The target was a GFA family protein from Marivivens, or possibly one domain of it. The binding site consisted mostly of loops and strands, with a mix of aromatic and charged side chains.

Target sequence: MIEGQCLCGEVKFRFDGTPEYIAECNCGACRRYATLWAYGDHDTIEIEHGEMVVYFRNDKMLGFYSCAKCGCTTHWDGAEPGYRGRRAVNMRLAEPEDIKDIRIRHFDGRDTWTYLD

The starting design was a 70-residue minibinder: QPMDMKNVDFKDMSPDDQQMMLFIIAHMLKLVAEGVKPEDSKDDHMRVMARVIKEVLEASPEVLEKAKAQ

Structure prediction before any mutation:
């Protein structure tokens, strides 16, 4: 179990178990939001939140969610049926001690759409 | 997990990745039919996915008809 929260505490998440890795993607959105993604689904990831601000990609195929109060980017969710059940949480919002031993993989989302390592 | 596109051959993808790829292609076909030009998008995700889809369809042309049936 890994927990995280935004700066003001209005958004809280729980990740069931420990992911094999967390992903640092270099695409235009991920590099600007400075995110570390742990991928899962609605069974492995639970999120409690207040008001959110969303940036949609691919005409609402998926959304990047940030806390409306403090601006922390907390998660993304799939919005279209093909993405249904897929989500990720931003592990920068977890305690550093809880993620320090988890492998970080670098995903080339801006060009090749492949993991570099 | 996001799909890793080291291999664009549809038959070599997992069943979950195959289903995801079919939905992504179907969604892109809808956008193109509505006049969107994904290769010209300011969002690099759109441009990259458009190129990935072209590579998949070049390697596995039969996938286009499967995606239309979604």
């Amino acid at each position: 179990m890994i927990e995280g929260q935004c700066l003001c505490g209005e958004v809280k998440f729980r990740f069931d178990g420990t992911p094999e890795y967390i992903a640092e993607c270099n695409c235009g959105a991920c590099r600007r939001y400075a995110t570390l993604w742990a991928y899962g689904d609605h069974d492995t990831i639970e999120i409690e939140h207040g008001e959110m601000v969303v940036y949609f990609r691919n005409d609402k195929m998926l959304g990047f969610y940030s806390c409306a109060k403090c601006g922390c980017t907390t998660h993304w969710d799939g919005a279209e049926p093909g993405y249904r059940g897929r989500r990720a949480v931003n592990m920068r919002l977890a305690e550093p001690e809880d993620i320090k031993d988890i492998r970080i993989r670098h995903f080339d989302g801006r060009d090749t759409w492949t993991y570099l390592d | 997990q996001p799909m890793d596109m080291k291999n664009v051959d549809f038959k070599d993808m997992s069943p979950d990745d195959q289903q995801m790829m079919l939905f992504i292609i179907a969604h892109m076909l809808k956008l193109v039919a509505e006049g969107v030009k994904p290769e010209d998008s300011k969002d690099d995700h759109m441009r990259v996915m458009a190129r990935v889809i072209k590579e998949v369809l070049e390697a596995s042309p039969e996938v286009l008809e499967k995606a239309k049936a979604q």

The structures and binding effects here all came from computational prediction, so they are at best reasonable guesses, and none was measured. Each candidate was made from the best design so far, called the template, and compared with it.

The first candidate was Q1->L + D16->R + D44->S + H45->Y. On the target, Q1 had hydrogen-bonded to Y21, D16 had grazed R86, D44 had bonded to R57 and the G28 backbone, and H45 had rested on R57 and W113. With these mutations, binding was predicted to be poorer. The new tyrosine hydrogen-bonded to target D59, but the serine held nothing, the arginine sat near target R86, and salt bridges to target R57 and D111 vanished. Worse charge pairing probably outweighed the new bond.

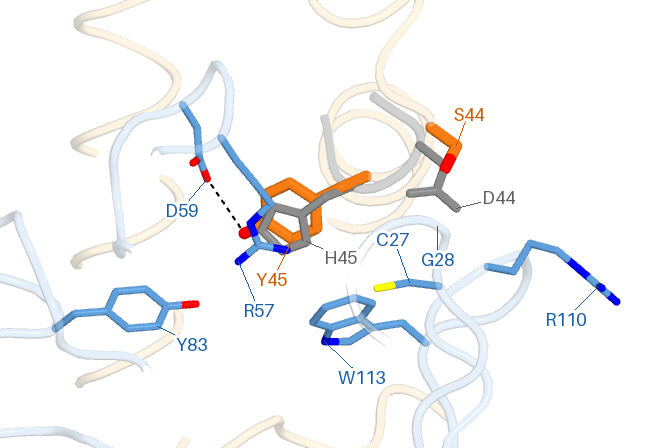
H45->Y and D44->S near target R57, D59 and W113, with old side chains gray, new ones orange and target residues blue. Only one of the repeated predictions is pictured each time, with dashes for its possible hydrogen bonds; the description keeps to bonds found in a majority of the models.

Next came P2->G + D4->V + D44->F + R51->I. Binder P2 and D4 had lain against target Y115 and its surroundings, while D44 and R51 had formed salt bridges with target R57 and D111. This variant was predicted to engage the target far less strongly than the template. No reliable pose emerged, so the loss of charge pairs was only a possible cause.

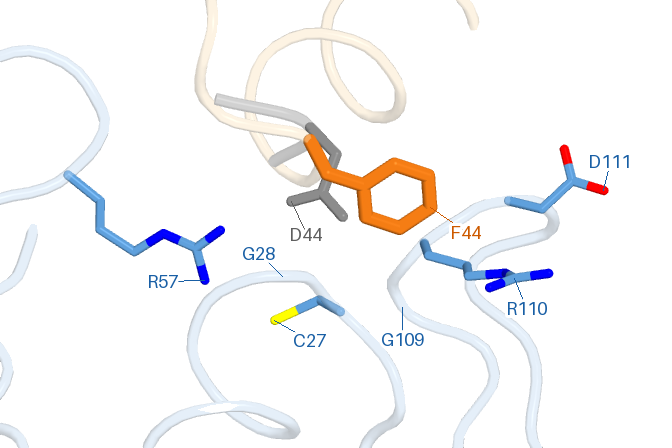
D44->F overlaid on the template's pose, near target C27, G28 and R57.

In M5->A + M28->Y, binder M5 had packed against target W113 and shared a backbone hydrogen bond with it, while M28, in helix 1, had no lasting partner. The prediction was a gain in affinity, and this became the template. Alanine preserved both interactions with W113, and the tyrosine lay against target D59 and hydrogen-bonded to it. That added bond plausibly helped, even as the links from binder Q1 to target Y21 and binder D44 to target R57 lapsed, but neither mutation was tested alone.

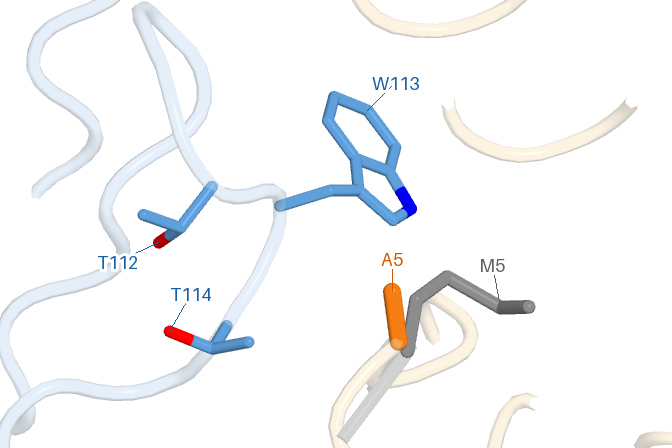
M5->A beside target T112, W113 and T114.

D43->S changed a loop aspartate that had made a salt bridge with target R57 and a hydrogen bond with target N58. Its computed effect was to reduce binding. The serine found no stable partner, presumably because a short, neutral side chain could not replace a carboxylate beside an arginine.

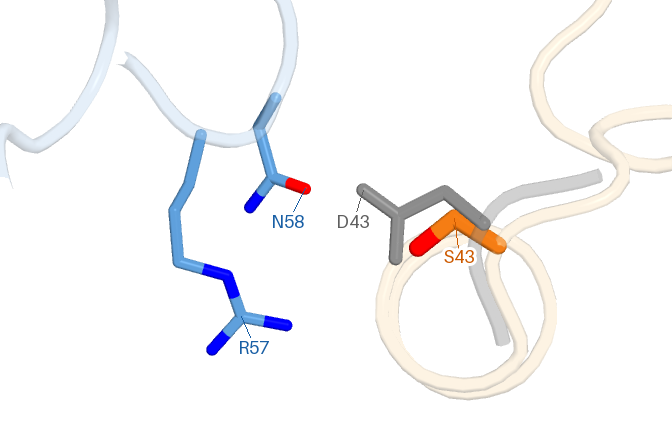
D43->S beside target R57 and N58.

In M3->L + A5->M + F23->L + M46->F, binder M3 and A5 had bonded through their backbones to target W113, F23 had touched target G82, and M46 had touched target N58 and D59. Binding was expected to be poorer with these changes. The new phenylalanine kept the same partners, but L23 lost contact, M5 only brushed target W113, and binder D4 let go of target T114 and Y115. A loosened N-terminal loop may have been responsible.

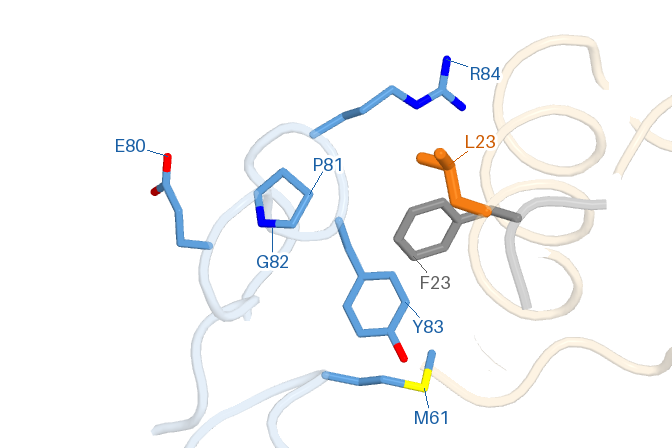
F23->L near target P81, G82 and Y83.

H27->M + L31->D altered helix 1. The histidine had hydrogen-bonded to the backbone of target D59 and leaned on target M61 and E80, and the leucine had covered D59. In the prediction, this variant held the target far less strongly. Although the aspartate bonded to target N58 and binder K30 paired with D59, the histidine's bond was gone, and binder M20, F23 and I24 lost packing contacts. The helix seemed to have shifted, also bringing its E34 near the like-charged target D59.

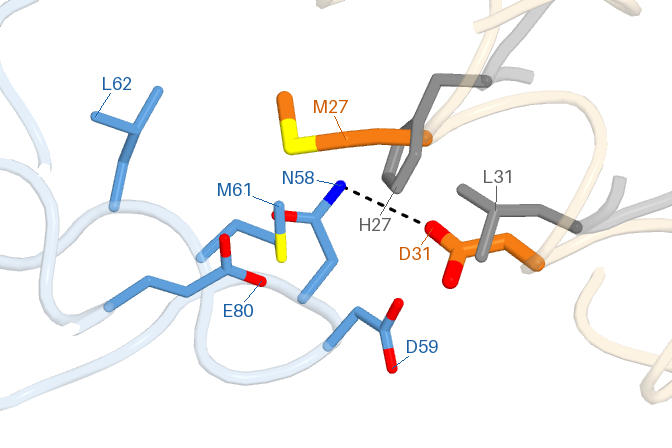
H27->M and L31->D near target N58, D59, M61 and E80.

M3->L + F23->L revisited the residues that had met target W113 and G82. Predicted affinity was about level, and the template stayed. Binder L3 kept the backbone bond, which needs no particular side chain, and L23 settled against target G82 and Y83. This suggested that the earlier loss involving these two leucines had depended on A5->M, M46->F or both.

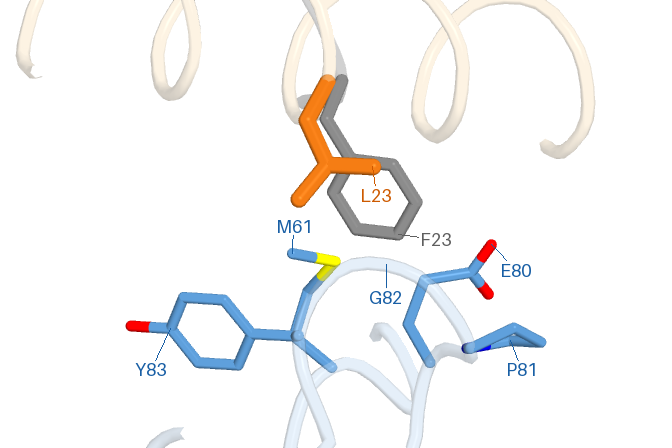
F23->L beside target G82 and Y83.

Then came A5->L + F23->P + Y28->D + V52->F. Binder A5 and V52 had touched target W113, F23 had touched target G82, and Y28 had bonded to target D59. The set sharply reduced predicted binding, leaving no trustworthy pose to inspect. Proline in a helix, an acid facing another acid, and crowding around the tryptophan were all plausible causes.

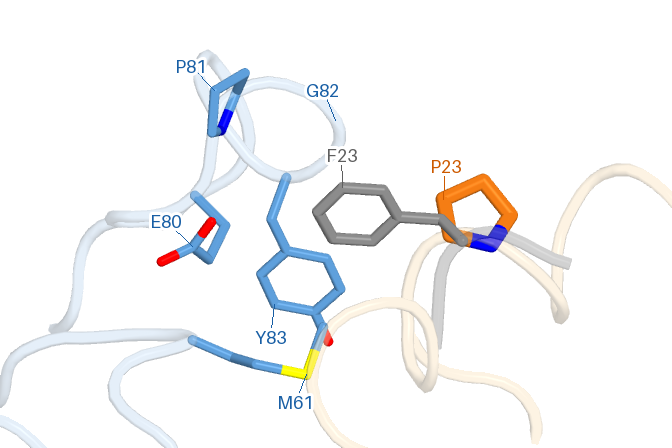
F23->P overlaid on the template's pose, near target P81, G82 and Y83.

In D4->E + M20->V + Y28->E + R51->L, binder D4, Y28 and R51 had hydrogen-bonded to target Y115, D59 and D111 respectively, and M20 had lain on target Y83 and R86. With these mutations, binding was expected to be far poorer. The binder could not be placed with confidence, perhaps because several hydrogen bonds were disturbed at once.

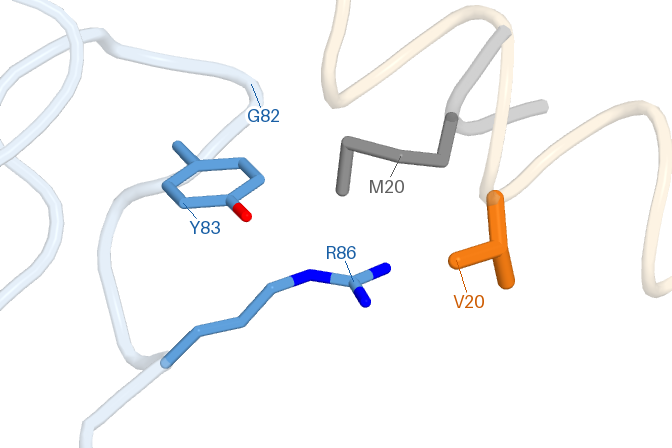
M20->V overlaid on the template's pose, near target G82, Y83 and R86.

M20->H + V48->D changed that same methionine and a helix 2 valine nestled against target R110, D111 and W113. The variant was modelled as engaging the target much less strongly. There was no dependable pose, but pressing a carboxylate against a tryptophan and another aspartate would probably be costly.

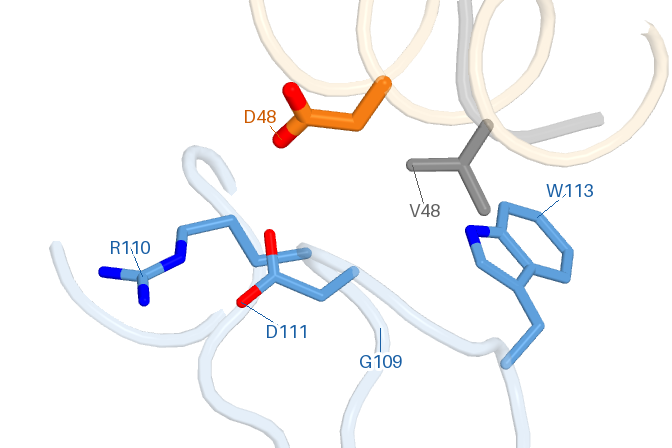
V48->D near target R110, D111 and W113.

D43->S + V48->T replaced that valine again, along with the aspartate that had held target R57 and N58. The result was a loss of predicted affinity. Threonine still touched target W113 and added a bond to the target's R110 backbone, but serine only skimmed N58, and binder M3 and D4 lost their hydrogen bonds. Since D43->S had been unfavorable alone, the threonine's own effect remained unclear.

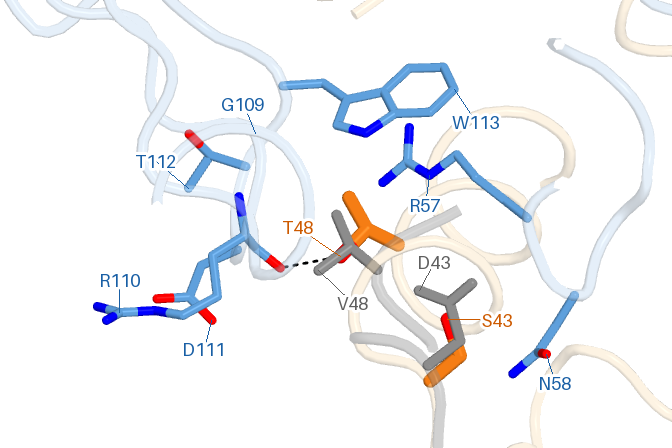
V48->T and D43->S near target R57, N58, R110 and W113.

Of the residues changed in F23->D + E39->D + K42->P + E55->K, only F23 had a steady contact, with target G82. Together the mutations boosted predicted binding, and all were carried into a new template. Binder D23 lay against target P81 and G82, P42 met target R32, and D43 traded its hydrogen bond with target N58 for one with target Y55. Binder D39 and K55 made little or no contact. The proline may have stiffened its loop in a useful shape, though its contribution was not isolated.

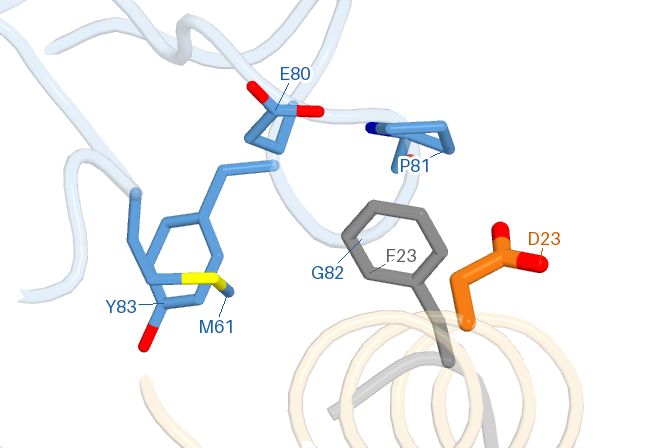
F23->D near target E80, P81 and G82.

D44->I replaced a loop aspartate that now hydrogen-bonded to target N58. With this one change, binding was predicted to be far poorer, and no credible pose was found. An isoleucine side chain cannot make that bond, and its branched shape may also have suited the loop badly.

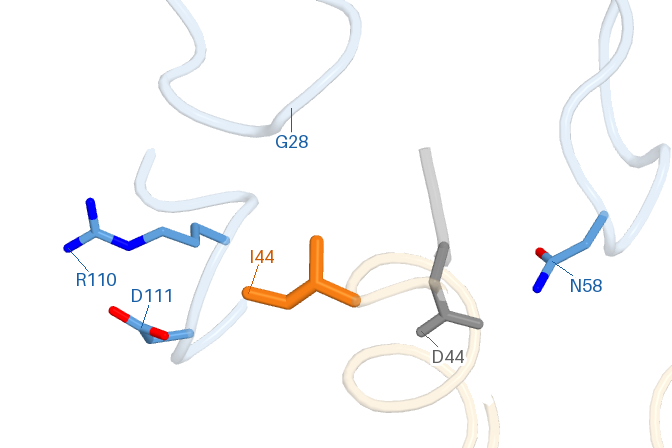
D44->I overlaid on the template's pose, near target G28, N58 and R110.

D23->G removed the side chain resting on target P81 and G82. This variant was computed to bind less strongly than the template. Glycine scarcely reached G82, and the binder's contacts with target R32 and Y55 disappeared, despite a new salt bridge from binder D16 to target R86. Lost packing and a more flexible helix were both reasonable explanations.

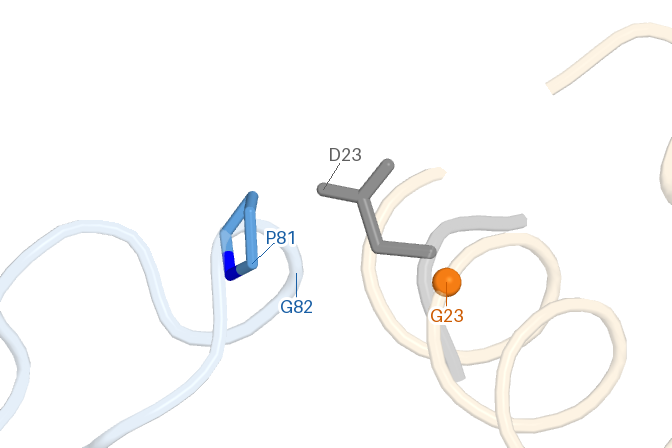
D23->G beside target P81 and G82.

D12->S changed a loop residue with no regular target contact. Predicted affinity rose, making this the template. The serine made no steady contact either, but binder Q1 gained hydrogen bonds to target Y39 and Y83 and packed against target F107, while binder P2, M3 and M20 each gave up an interaction. The benefit was presumably indirect, through a repositioned N-terminus.

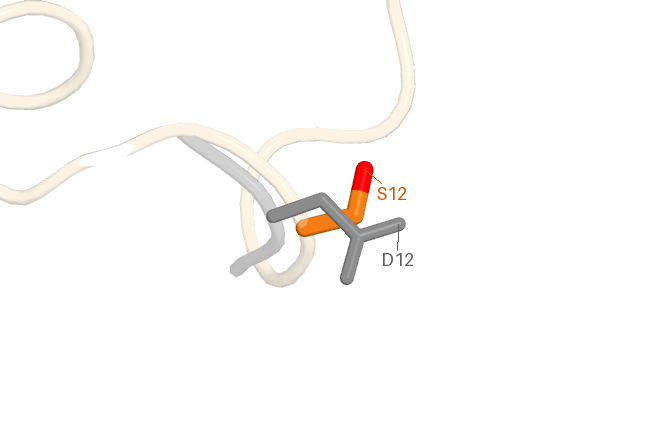
D12->S, with no target residue close enough to draw.

A59->E altered a residue in the binder's helix 2 that likewise had no target partner. It reduced modelled binding. The glutamate stayed unengaged, yet binder Q1 lost its new contacts with target Y39, Y83 and F107. Nothing local explained that distant response.

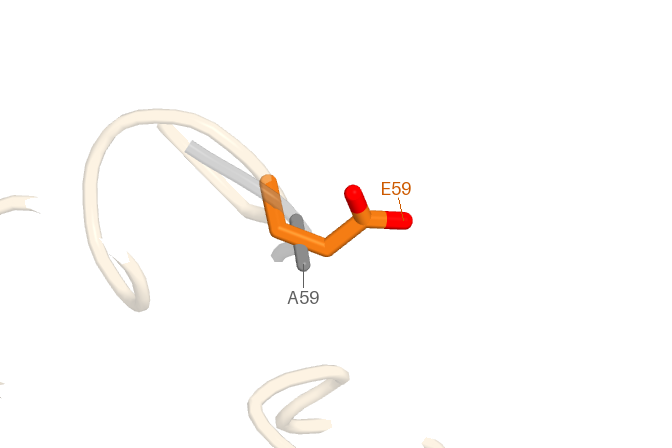
A59->E, with no target residue within drawing range.

P38->A replaced a loop proline that had only grazed target N58. With alanine there, binding was expected to be poorer. The light contact faded, and binder Q1 again lost the same interactions. The proline may have mattered more for loop shape than for direct contact.

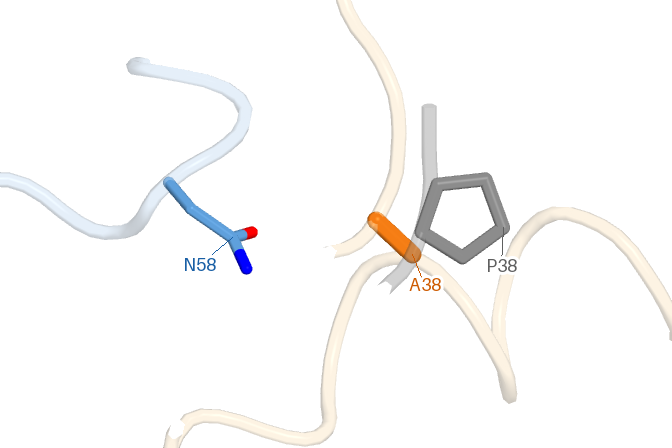
P38->A near target N58.

In Q1->K + P2->E + K6->T + V36->E, binder Q1 had been tucked among target Y21, Y39, Y83, F107, W113 and Y115, P2 had rested on target R86, and K6 and V36 had made only glancing contacts. The variant was predicted to engage the target far less strongly. The lysine hardly touched the aromatic cluster, binder E2 lay against target Y39, and binder P42 and D43 lost interactions with target R32 and Y55. Losing the glutamine's hydrogen bonds probably contributed.

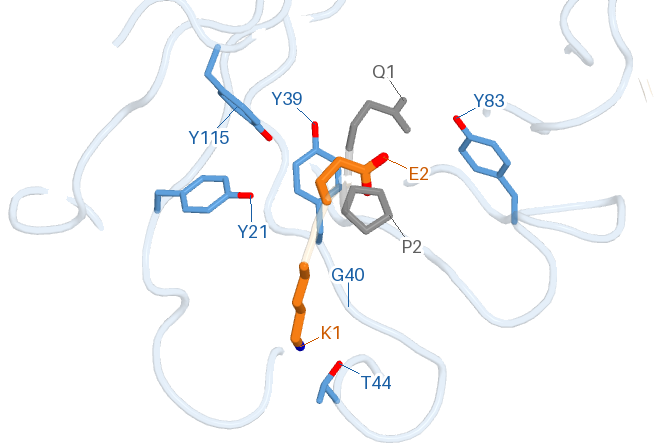
Q1->K and P2->E near target Y21, Y39, Y83 and Y115, with the old binder overlaid on the new pose.

The best design overall was therefore the one carrying M5->A + D12->S + F23->D + M28->Y + E39->D + K42->P + E55->K. It was predicted to bind far better than the starting design, with a confidently modelled interface.

Final sequence: QPMDAKNVDFKSMSPDDQQMMLDIIAHYLKLVAEGVKPDDSPDDHMRVMARVIKKVLEASPEVLEKAKAQ

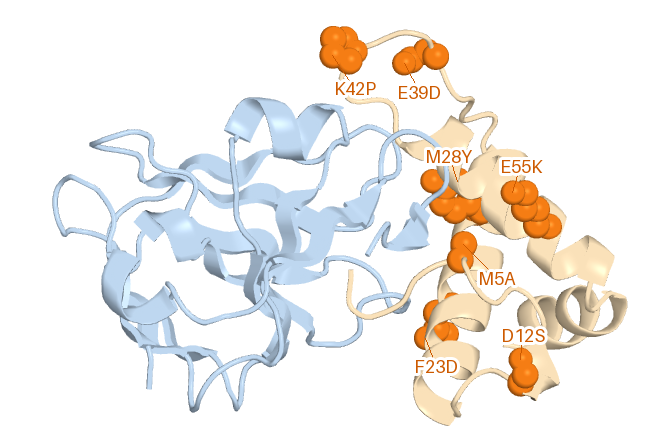
The whole final complex, with the target pale blue, the binder pale orange and side chains that differ from the start as orange spheres.

Taken together, the predictions favored a binder whose N-terminal loop lay along the target's aromatic residues. Glutamine at position 1 hydrogen-bonded among the tyrosines, D4 held target T114 and Y115, and alanine at position 5 sufficed for a backbone bond to target W113. On helix 1, they favored M20 against target Y83, with H27 and Y28 as hydrogen-bonding rings beside target D59. Position 23 accepted phenylalanine, leucine or aspartate, the last forming a salt bridge with target R84 in the final model.

Further along, the predictions favored aspartates at binder positions 43 and 44, facing target Y55, R57 and N58. Helix 2 supplied nonpolar V48, M49 and V52 against the target's R110 to W113 stretch, and R51 for a bond to the D111 backbone. The clearest things to avoid were serine at 43, isoleucine at 44 and glycine at 23, while acids at 28, 31 and 48 were suspect but appeared only alongside other mutations. Even at positions with little or no contact, the predictions preferred serine at 12, proline at 38 and alanine at 59.